User: The target is the bacterial conjugative transposon protein TraB.

Target sequence: MKLRNRKEPEETMAEMASYAEQYLKPVEIDRRGCVYISKRNHEILCSLIRSINQKGLTIGGYIDNVITEHLEQHKAEINHIYRRERNDLI

Starting nanobody, numbered sequentially along the chain: QVQLVESGGGSVQAGGSLRLSCAASGRTDDIVLMAWFRQAPGKERENVAVIFVKNDFTYYAESVKGRFTISRDNAKNTVYLQMNSLKPEDTAVYYCAALQRDPDSPEPFSYNVYWGQGTQVTVSS

Here is the predicted structure of the unmutated complex.
Amino acid sequence: MKLRNRKEPEETMAEMASYAEQYLKPVEIDRRGCVYISKRNHEILCSLIRSINQKGLTIGGYIDNVITEHLEQHKAEINHIYRRERNDLI
Amino acid sequence: QVQLVESGGGSVQAGGSLRLSCAASGRTDDIVLMAWFRQAPGKERENVAVIFVKNDFTYYAESVKGRFTISRDNAKNTVYLQMNSLKPEDTAVYYCAALQRDPDSPEPFSYNVYWGQGTQVTVSS
């Protein structure tokens, strides 16, 4: 809730660093699944990944980082929905 | 644990160029990014440019894009800010900063921040 409040320089740097470490890290994906995403999102990600030009960082790896974080953030809700076998999905 | 030493500030006429340097010493192994900030009189300190140590990815404030270039000399742990086509609006104290991953924290994304003392840049019309 800081829409109009200015950020401290240290907070700005920490947000940039944490985003990069969380989402821009290379990911080795040994068993792959395929899905379609919107062309607009694909084009945005192509531009982002090309601009960063980090060895080992791919569009797939970036997407996987995002999904992994989303699943962890919503683990309780997802497991509640998925109570079919009484084991947590994640 | 990290000391930052800035140099290269001074006075120049509009349209001129200056090159700032910032040398890092001490425990530099865990530095994630280095940055330049500036603070004009009566204004908040603002980010000017950032460089990530791992892959040299750079970011620039819109007001300086195309005119300023941040770069790094890995062998000397030194970051530079090449400032071209300077304008009176660029007049400010320029600060070097380094963000280091906190080696004493078990938490992910915990950082220490270090600042230089600042160097004055004055651009006259």
């Amino acid at each position: 809730m800081k829409l109009r409040n200015r950020k401290e320089p240290e907070e700005t740097m920490a947000e940039m660093a944490s985003y990069a470490e969380q989402y821009l890290k290379p990911v080795e994906i040994d068993r792959r699944g395929c899905v379609y995403i919107s062309k607009r999102n694909h084009e945005i990600l192509c531009s982002l990944i090309r601009s960063i030009n980090q060895k080992g960082l791919t569009i797939g790896g970036y997407i996987d980082n995002v999904i992994t974080e989303h699943l962890e953030q919503h683990k309780a809700e997802i497991n509640h929905i998925y109570r079919r076998e009484r084991n947590d999905l994640i | 644990q990290v000391q930052l030493v800035e140099s290269g500030g001074g006075s120049v006429q509009a349209g001129g160029s200056l090159r700032l340097s910032c040398a890092a010493s001490g425990r530099t192994d865990d530095i994630v990014l280095m940055a330049w900030f500036r603070q004009a009189p009566g204004k908040e300190r603002e980010n000017v440019a950032v460089i990530f140590v791992k892959n040299d990815f750079t970011y620039y404030a819109e007001s300086v894009k195309g005119r300023f270039t941040i770069s790094r000399d890995n062998a000397k742990n030194t970051v530079y800010l090449q400032m071209n086509s300077l304008k009176p609006e660029d007049t400010a104290v320029y600060y070097c900063a380094a963000l280091q991953r906190d080696p004493d924290s078990p938490e992910p994304f915990s950082y220490n921040v270090y600042w230089g003392q600042g160097t004055q840049v004055t651009v006259s019309s």

Expert: Every structure and outcome here comes from computational prediction, and none has been confirmed by experiment.

User: What do V50I, L99R and F109Y do to the starting binder?

Expert: Together they are computed to be strongly unfavorable. In the start, binder V50 lies against target M16, L99 against target M13 and A14, and F109 along target S18, E21 and Q22. The variant has no reliable bound pose. A long, charged arginine may fit poorly in the nonpolar spot at 99, but that is an inference. The start remains the reference.

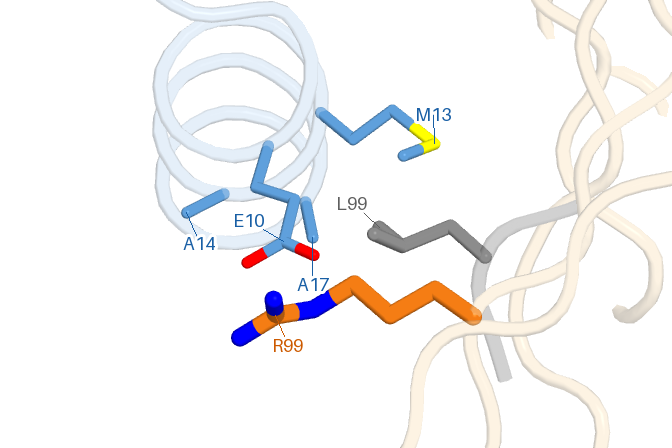
L99R is shown near target E10, M13, A14 and A17, with the old side chain gray, the new one orange and target residues blue. The close-ups each come from a single predicted structure, whose polar contacts are dashed; the discussion ignores those that don't recur across predictions.

User: What about K54Y, F109I and Y111H?

Expert: This variant is also computed to be strongly unfavorable, and it cannot be placed with confidence. Binder K54 has no consistent contact to lose, but Y111 lies along target A14, A17, S18 and E21, hydrogen bonding to E21 and the S18 backbone. Histidine may be too short for those bonds, while isoleucine removes the neighboring ring at 109.

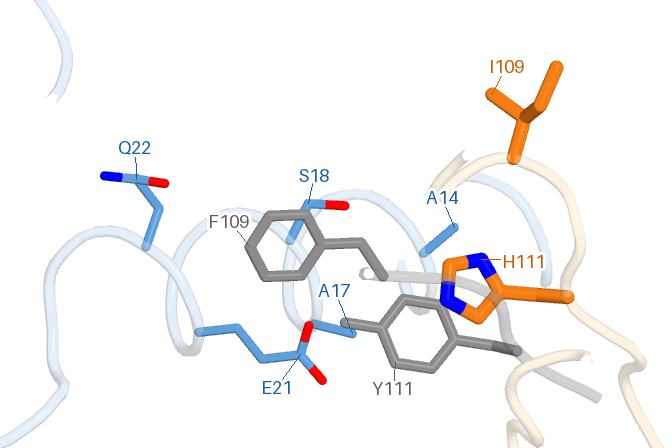
Y111H and F109I are shown with target A14, A17, S18, E21 and Q22.

User: And V32M, F52K and N55H?

Expert: The computed effect is very unfavorable. In the reference, binder V32 touches target A17, F52 covers target M16 and A20, and N55 hydrogen bonds to target Q54. No dependable pose emerges. Placing lysine's charge against a nonpolar patch is one plausible cause.

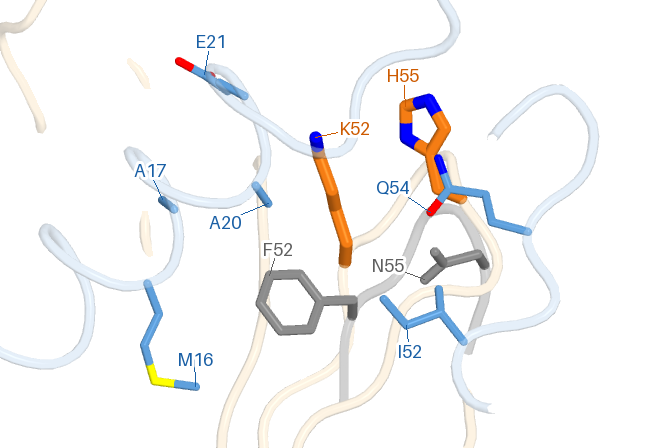
F52K and N55H appear beside target M16, A17, A20, E21, I52 and Q54.

User: How does F52K fare with R101F and Y111H?

Expert: That set is computed to be highly unfavorable, again with an uncertain pose. Binder R101 forms a salt bridge with target E21, which phenylalanine cannot do. With Y111 replaced as well, both polar partners of that glutamate change at once.

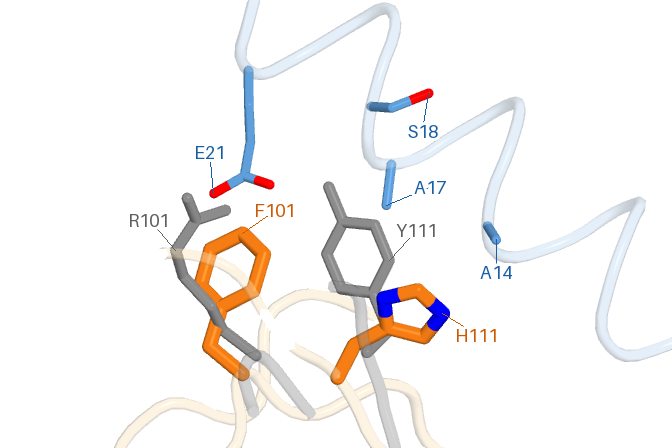
Y111H and R101F are shown with target A14, A17, S18 and E21, with the variant overlaid on the reference pose.

User: What happens with L33M, R101A and Y111R?

Expert: They are computed to be strongly unfavorable. Binder L33 normally rests on target M13 and A17, in CDR1's share of the interface. Arginine at 111 could in principle replace the charge lost at 101, but no credible pose supports that. It also lacks tyrosine's broad ring for lying along the target helix.

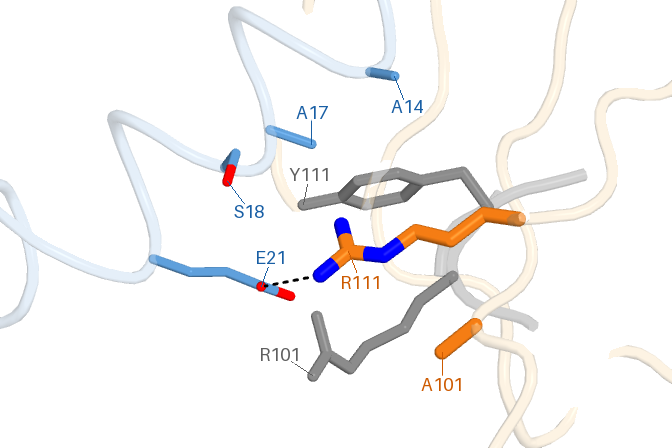
Y111R and R101A are drawn with target A14, A17, S18 and E21.

User: What about F52W, F57L and F109P?

Expert: The result is computed to be sharply unfavorable, with no settled pose. All three binder phenylalanines make contact in the reference, including F57 with target S51 and I52. Tryptophan may crowd target M16 and A20, and proline may distort CDR3, but their effects cannot be separated.

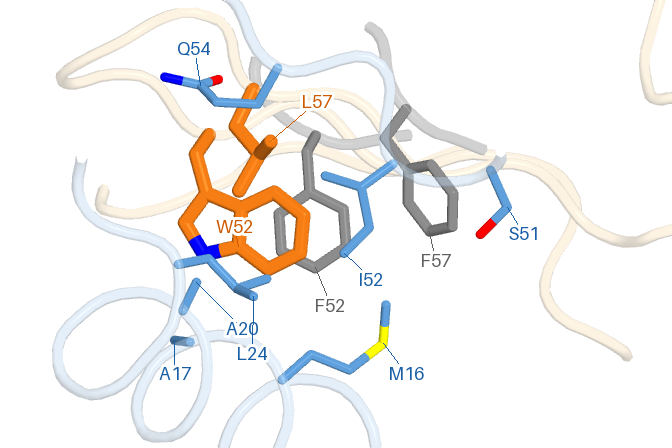
F52W and F57L are shown among target M16, A17, A20, L24, S51, I52 and Q54.

User: And Y59R, L99M and F109Y?

Expert: This combination is computed to be strongly unfavorable and gives no trustworthy pose. Binder Y59 touches target M16 and L99 touches target M13. Arginine brings a charge toward the first methionine, which may suit it poorly, though the other substitutions could contribute.

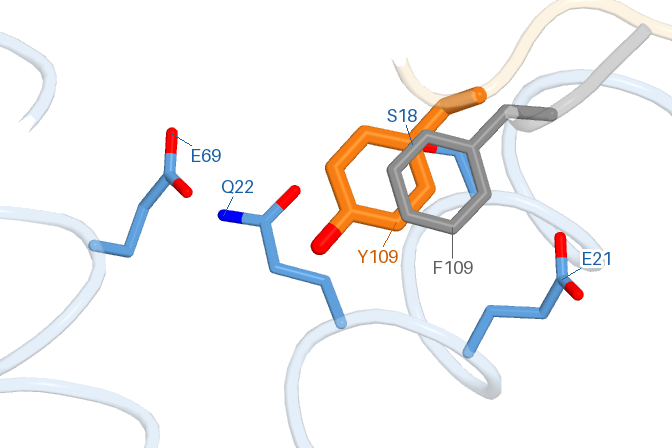
F109Y is shown with target S18, E21, Q22 and E69.

User: What do L99A, F109Y and V113H do?

Expert: They are computed to be favorable, and this variant becomes the reference. Binder A99 only grazes target M13, where leucine met both M13 and A14. H113 keeps valine's contact with target E10, adds a hydrogen bond to its backbone and reaches M13. Y109 covers the same residues as phenylalanine. Binder V32 also gains contact with target E21, and L33 with target M16.

A smaller residue at 99 may let its neighbors settle closer, though no single substitution can take the credit. F109Y is evidently tolerated here, which casts suspicion on its earlier companions.

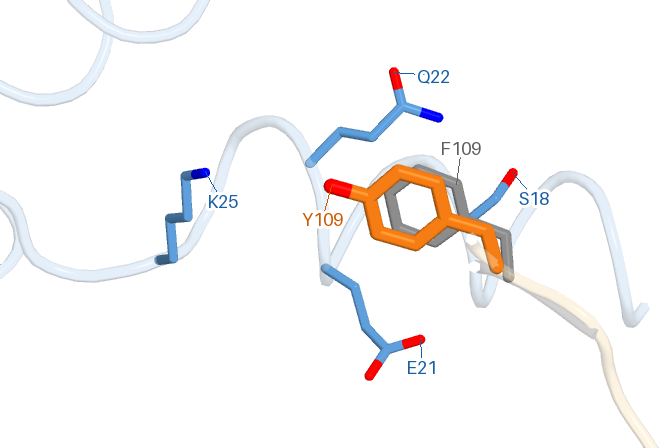
F109Y is drawn beside target S18, E21, Q22 and K25.

User: From there, what about L33M, Y109L and H113E?

Expert: These are computed to be very unfavorable, and the pose becomes unreliable. Binder H113 sits against target E10, so a glutamate there could be repelled. Leucine at 109 also gives up the ring lying along target S18, E21 and Q22.

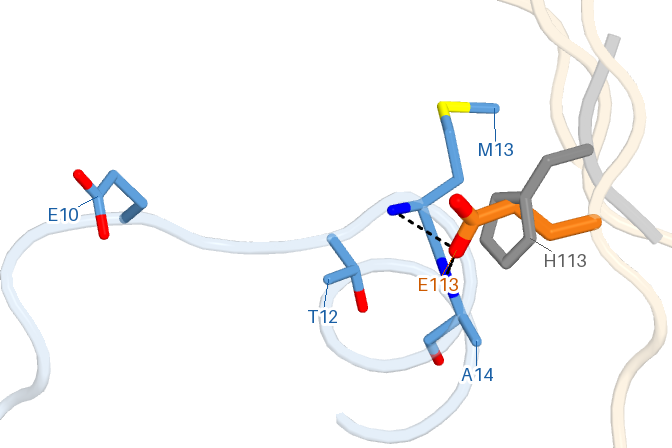
H113E is shown near target E10, T12, M13 and A14.

User: How about L33A, V50I and R101D?

Expert: The variant is computed to be strongly unfavorable, with no convincing placement. Binder L33 now spans target M13, M16 and A17, which alanine is probably too small to cover. Aspartate at 101 replaces the salt bridge partner of target E21 with a like charge.

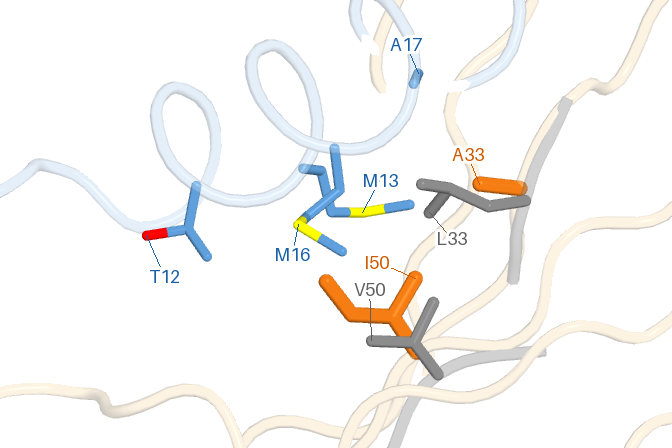
L33A and V50I appear with target T12, M13, M16 and A17.

User: And V50P, F57L and Y111F?

Expert: Their computed effect is heavily unfavorable, and no pose is dependable. Phenylalanine at binder 111 keeps the ring but lacks the hydroxyl for hydrogen bonding to target E21. Proline could also disturb the strand that holds binder position 50 against target M16, and leucine alters the contact with target I52.

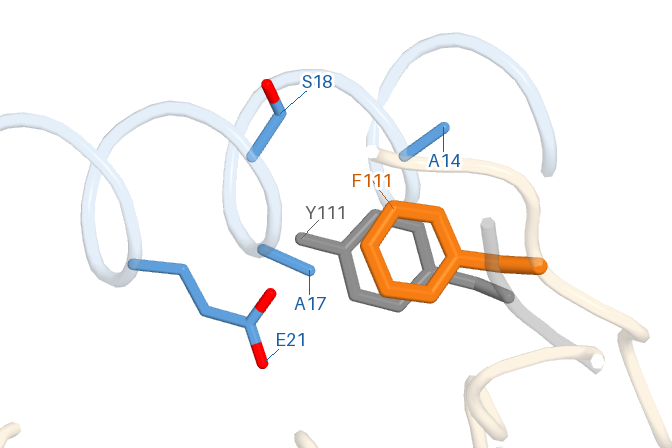
Y111F is shown against target A14, A17, S18 and E21.

User: What comes of F57V, Y111Q and H113Y?

Expert: They are computed to be strongly unfavorable, leaving the pose unresolved. Glutamine can hydrogen bond but lacks the flat surface that binder Y111 lays over target A14 and A17. Tyrosine at 113 may be too large beside target E10 and M13.

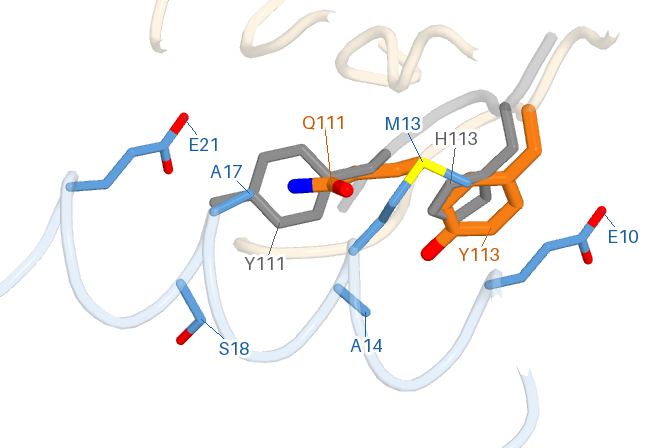
Y111Q and H113Y are drawn with target E10, M13, A14, A17, S18 and E21.

User: What about K54Y, Y109H and H113N?

Expert: This set is computed to be very unfavorable, again without a reliable pose. Binder K54 only brushes target Q54. The other substitutions shrink side chains that lie against the target, Y109 near Q22 and H113 near M13, so lost surface contact is a possible explanation.

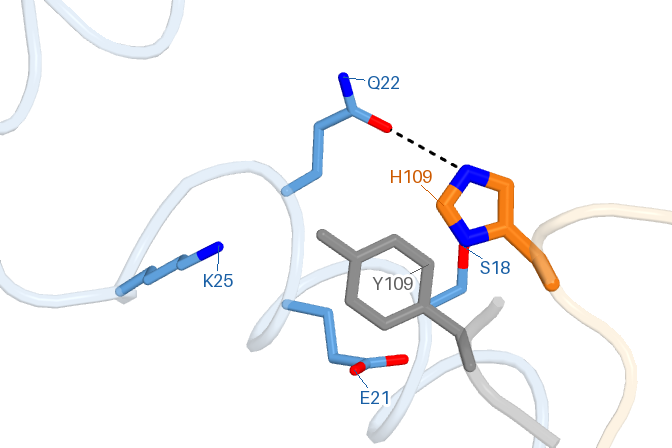
Y109H is shown with target S18, E21, Q22 and K25.

User: And F52L, N55H and F57G?

Expert: This variant is computed to be favorable and becomes the reference. Binder L52 keeps contact with target A20 but loses M16. H55 gives up asparagine's hydrogen bond to target Q54, yet still rests against it and reaches target P26. G57 only skims target I52 and Q54, while neighboring binder T58 gains a backbone-to-backbone hydrogen bond with target I52. Binder H113 loses its bond to the target E10 backbone and gains contact with A14.

Removing bulk may let the CDR2 backbone approach the target, although the three substitutions are not tested separately.

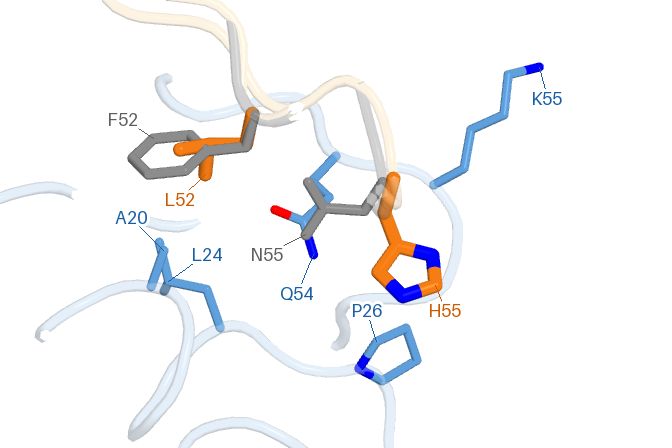
N55H and F52L are shown with target A20, L24, P26, Q54 and K55, with the previous binder overlaid on the new pose.

User: What do D56G, Y59G and D104N do?

Expert: They are computed to be favorable, so all three carry into the reference. Binder G56 lightly touches target N53 and Q54, where aspartate grazed only N53. G59 loses tyrosine's contact with target M16, and position 104 has no steady contact before or after. The contacts do not explain the gain; added CDR2 flexibility or the removal of negative charge might.

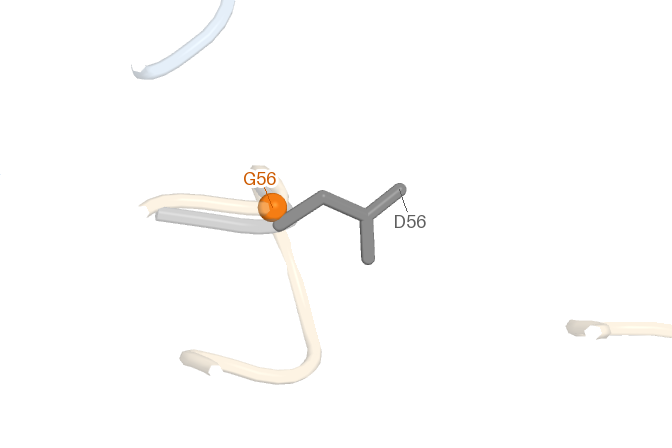
D56G is shown with no target residue close enough to be drawn.

User: How about L33M, Y111F and H113N?

Expert: Together they are computed to be strongly unfavorable. Binder M33 keeps leucine's contacts. F111 stays against target A17, S18 and E21, but loses A14 and the hydrogen bonds to E21 and the S18 backbone. N113 bonds to the target E10 backbone but gives up histidine's contact with M13 and A14.

Elsewhere, binder V32 loses target A17, while binder F37, N47 and L52 gain target T12, M16 and L24, respectively. These additions apparently do not make up for the losses in CDR3.

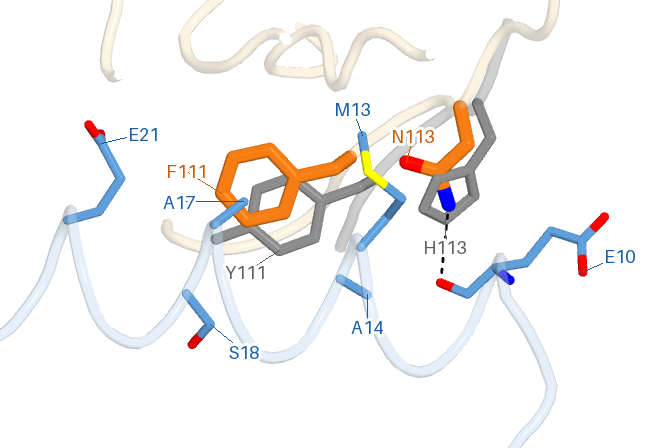
Y111F and H113N appear with target E10, M13, A14, A17, S18 and E21.

User: And V50Y, G56N and R101K?

Expert: The variant is computed to be unfavorable, though less severely. Binder Y50 still meets target M16, K101 keeps the salt bridge to target E21, and N56 grazes target N53 but no longer Q54. Binder H113 regains its bond to the target E10 backbone and loses A14. With so much preserved, the contacts offer no clear cause.

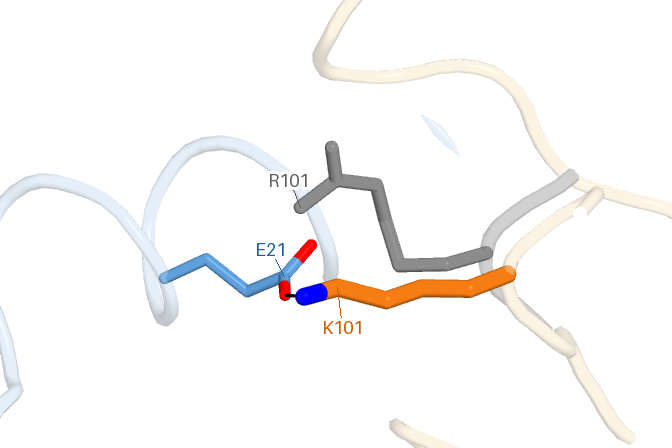
R101K is shown beside target E21.

User: What about L33T, G57I and Y109W?

Expert: These are computed to be strongly unfavorable, with no reliable pose. Threonine puts a smaller, polar side chain against target M13, M16 and A17. Isoleucine returns bulk to binder 57, possibly obstructing the adjacent backbone bond to target I52, and tryptophan may overfill the site at 109.

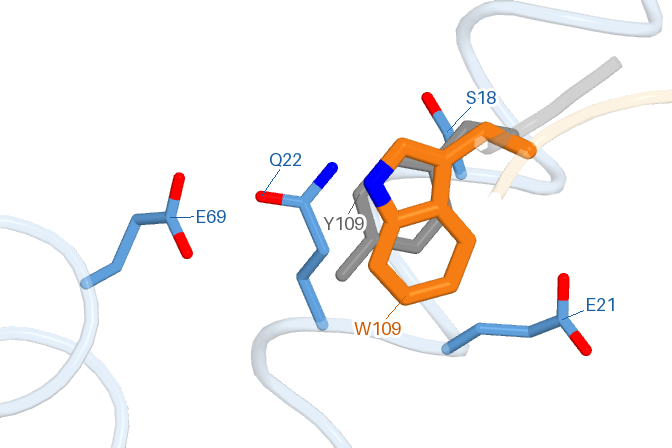
Y109W is drawn with target S18, E21, Q22 and E69.

User: Which design is best overall?

Expert: It is the one carrying F52L, N55H, D56G, F57G, Y59G, L99A, D104N, F109Y and V113H. It is computed to be far more favorable than the start, and its predicted interface is moderately confident.

Final sequence: QVQLVESGGGSVQAGGSLRLSCAASGRTDDIVLMAWFRQAPGKERENVAVILVKHGGTGYAESVKGRFTISRDNAKNTVYLQMNSLKPEDTAVYYCAAAQRDPNSPEPYSYNHYWGQGTQVTVSS

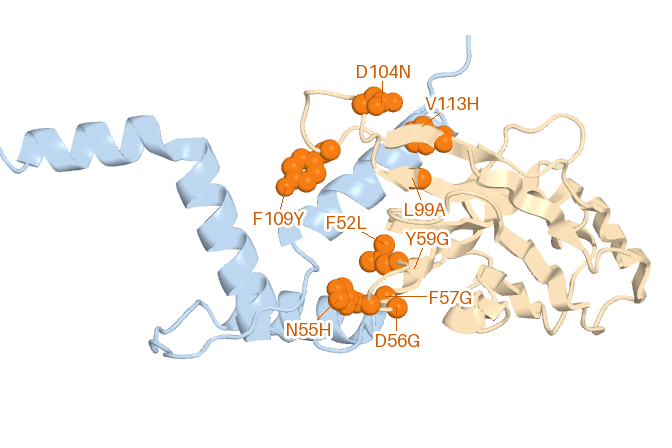
The whole final complex is shown with the target pale blue, the binder pale orange and side chains that differ from the start as orange spheres.

User: What does this target want from a binder?

Expert: The predictions favor nonpolar cover for the target helix around M13, M16, A17 and A20, supplied by binder V32, L33, F37, V50, L52 and A97. Binder W115 and H113 cover the end near target E10, and framework E44 forms salt bridges with target R4 and R6.

At target E21, they favor a positive partner, binder R101, beside the ring and hydroxyl of Y111, with tyrosine or phenylalanine at 109. Every variant replacing Y111 is computed to be strongly unfavorable. Small residues accompany the gains at binder 99 and in CDR2, where H55 and T58 make backbone hydrogen bonds with target K55 and I52.

The predictions argue against charges on the nonpolar patch, acidic residues facing target E10 or E21, smaller side chains at binder 33, and restored bulk at 57. Since every variant changes several residues, these preferences remain inferences from combinations.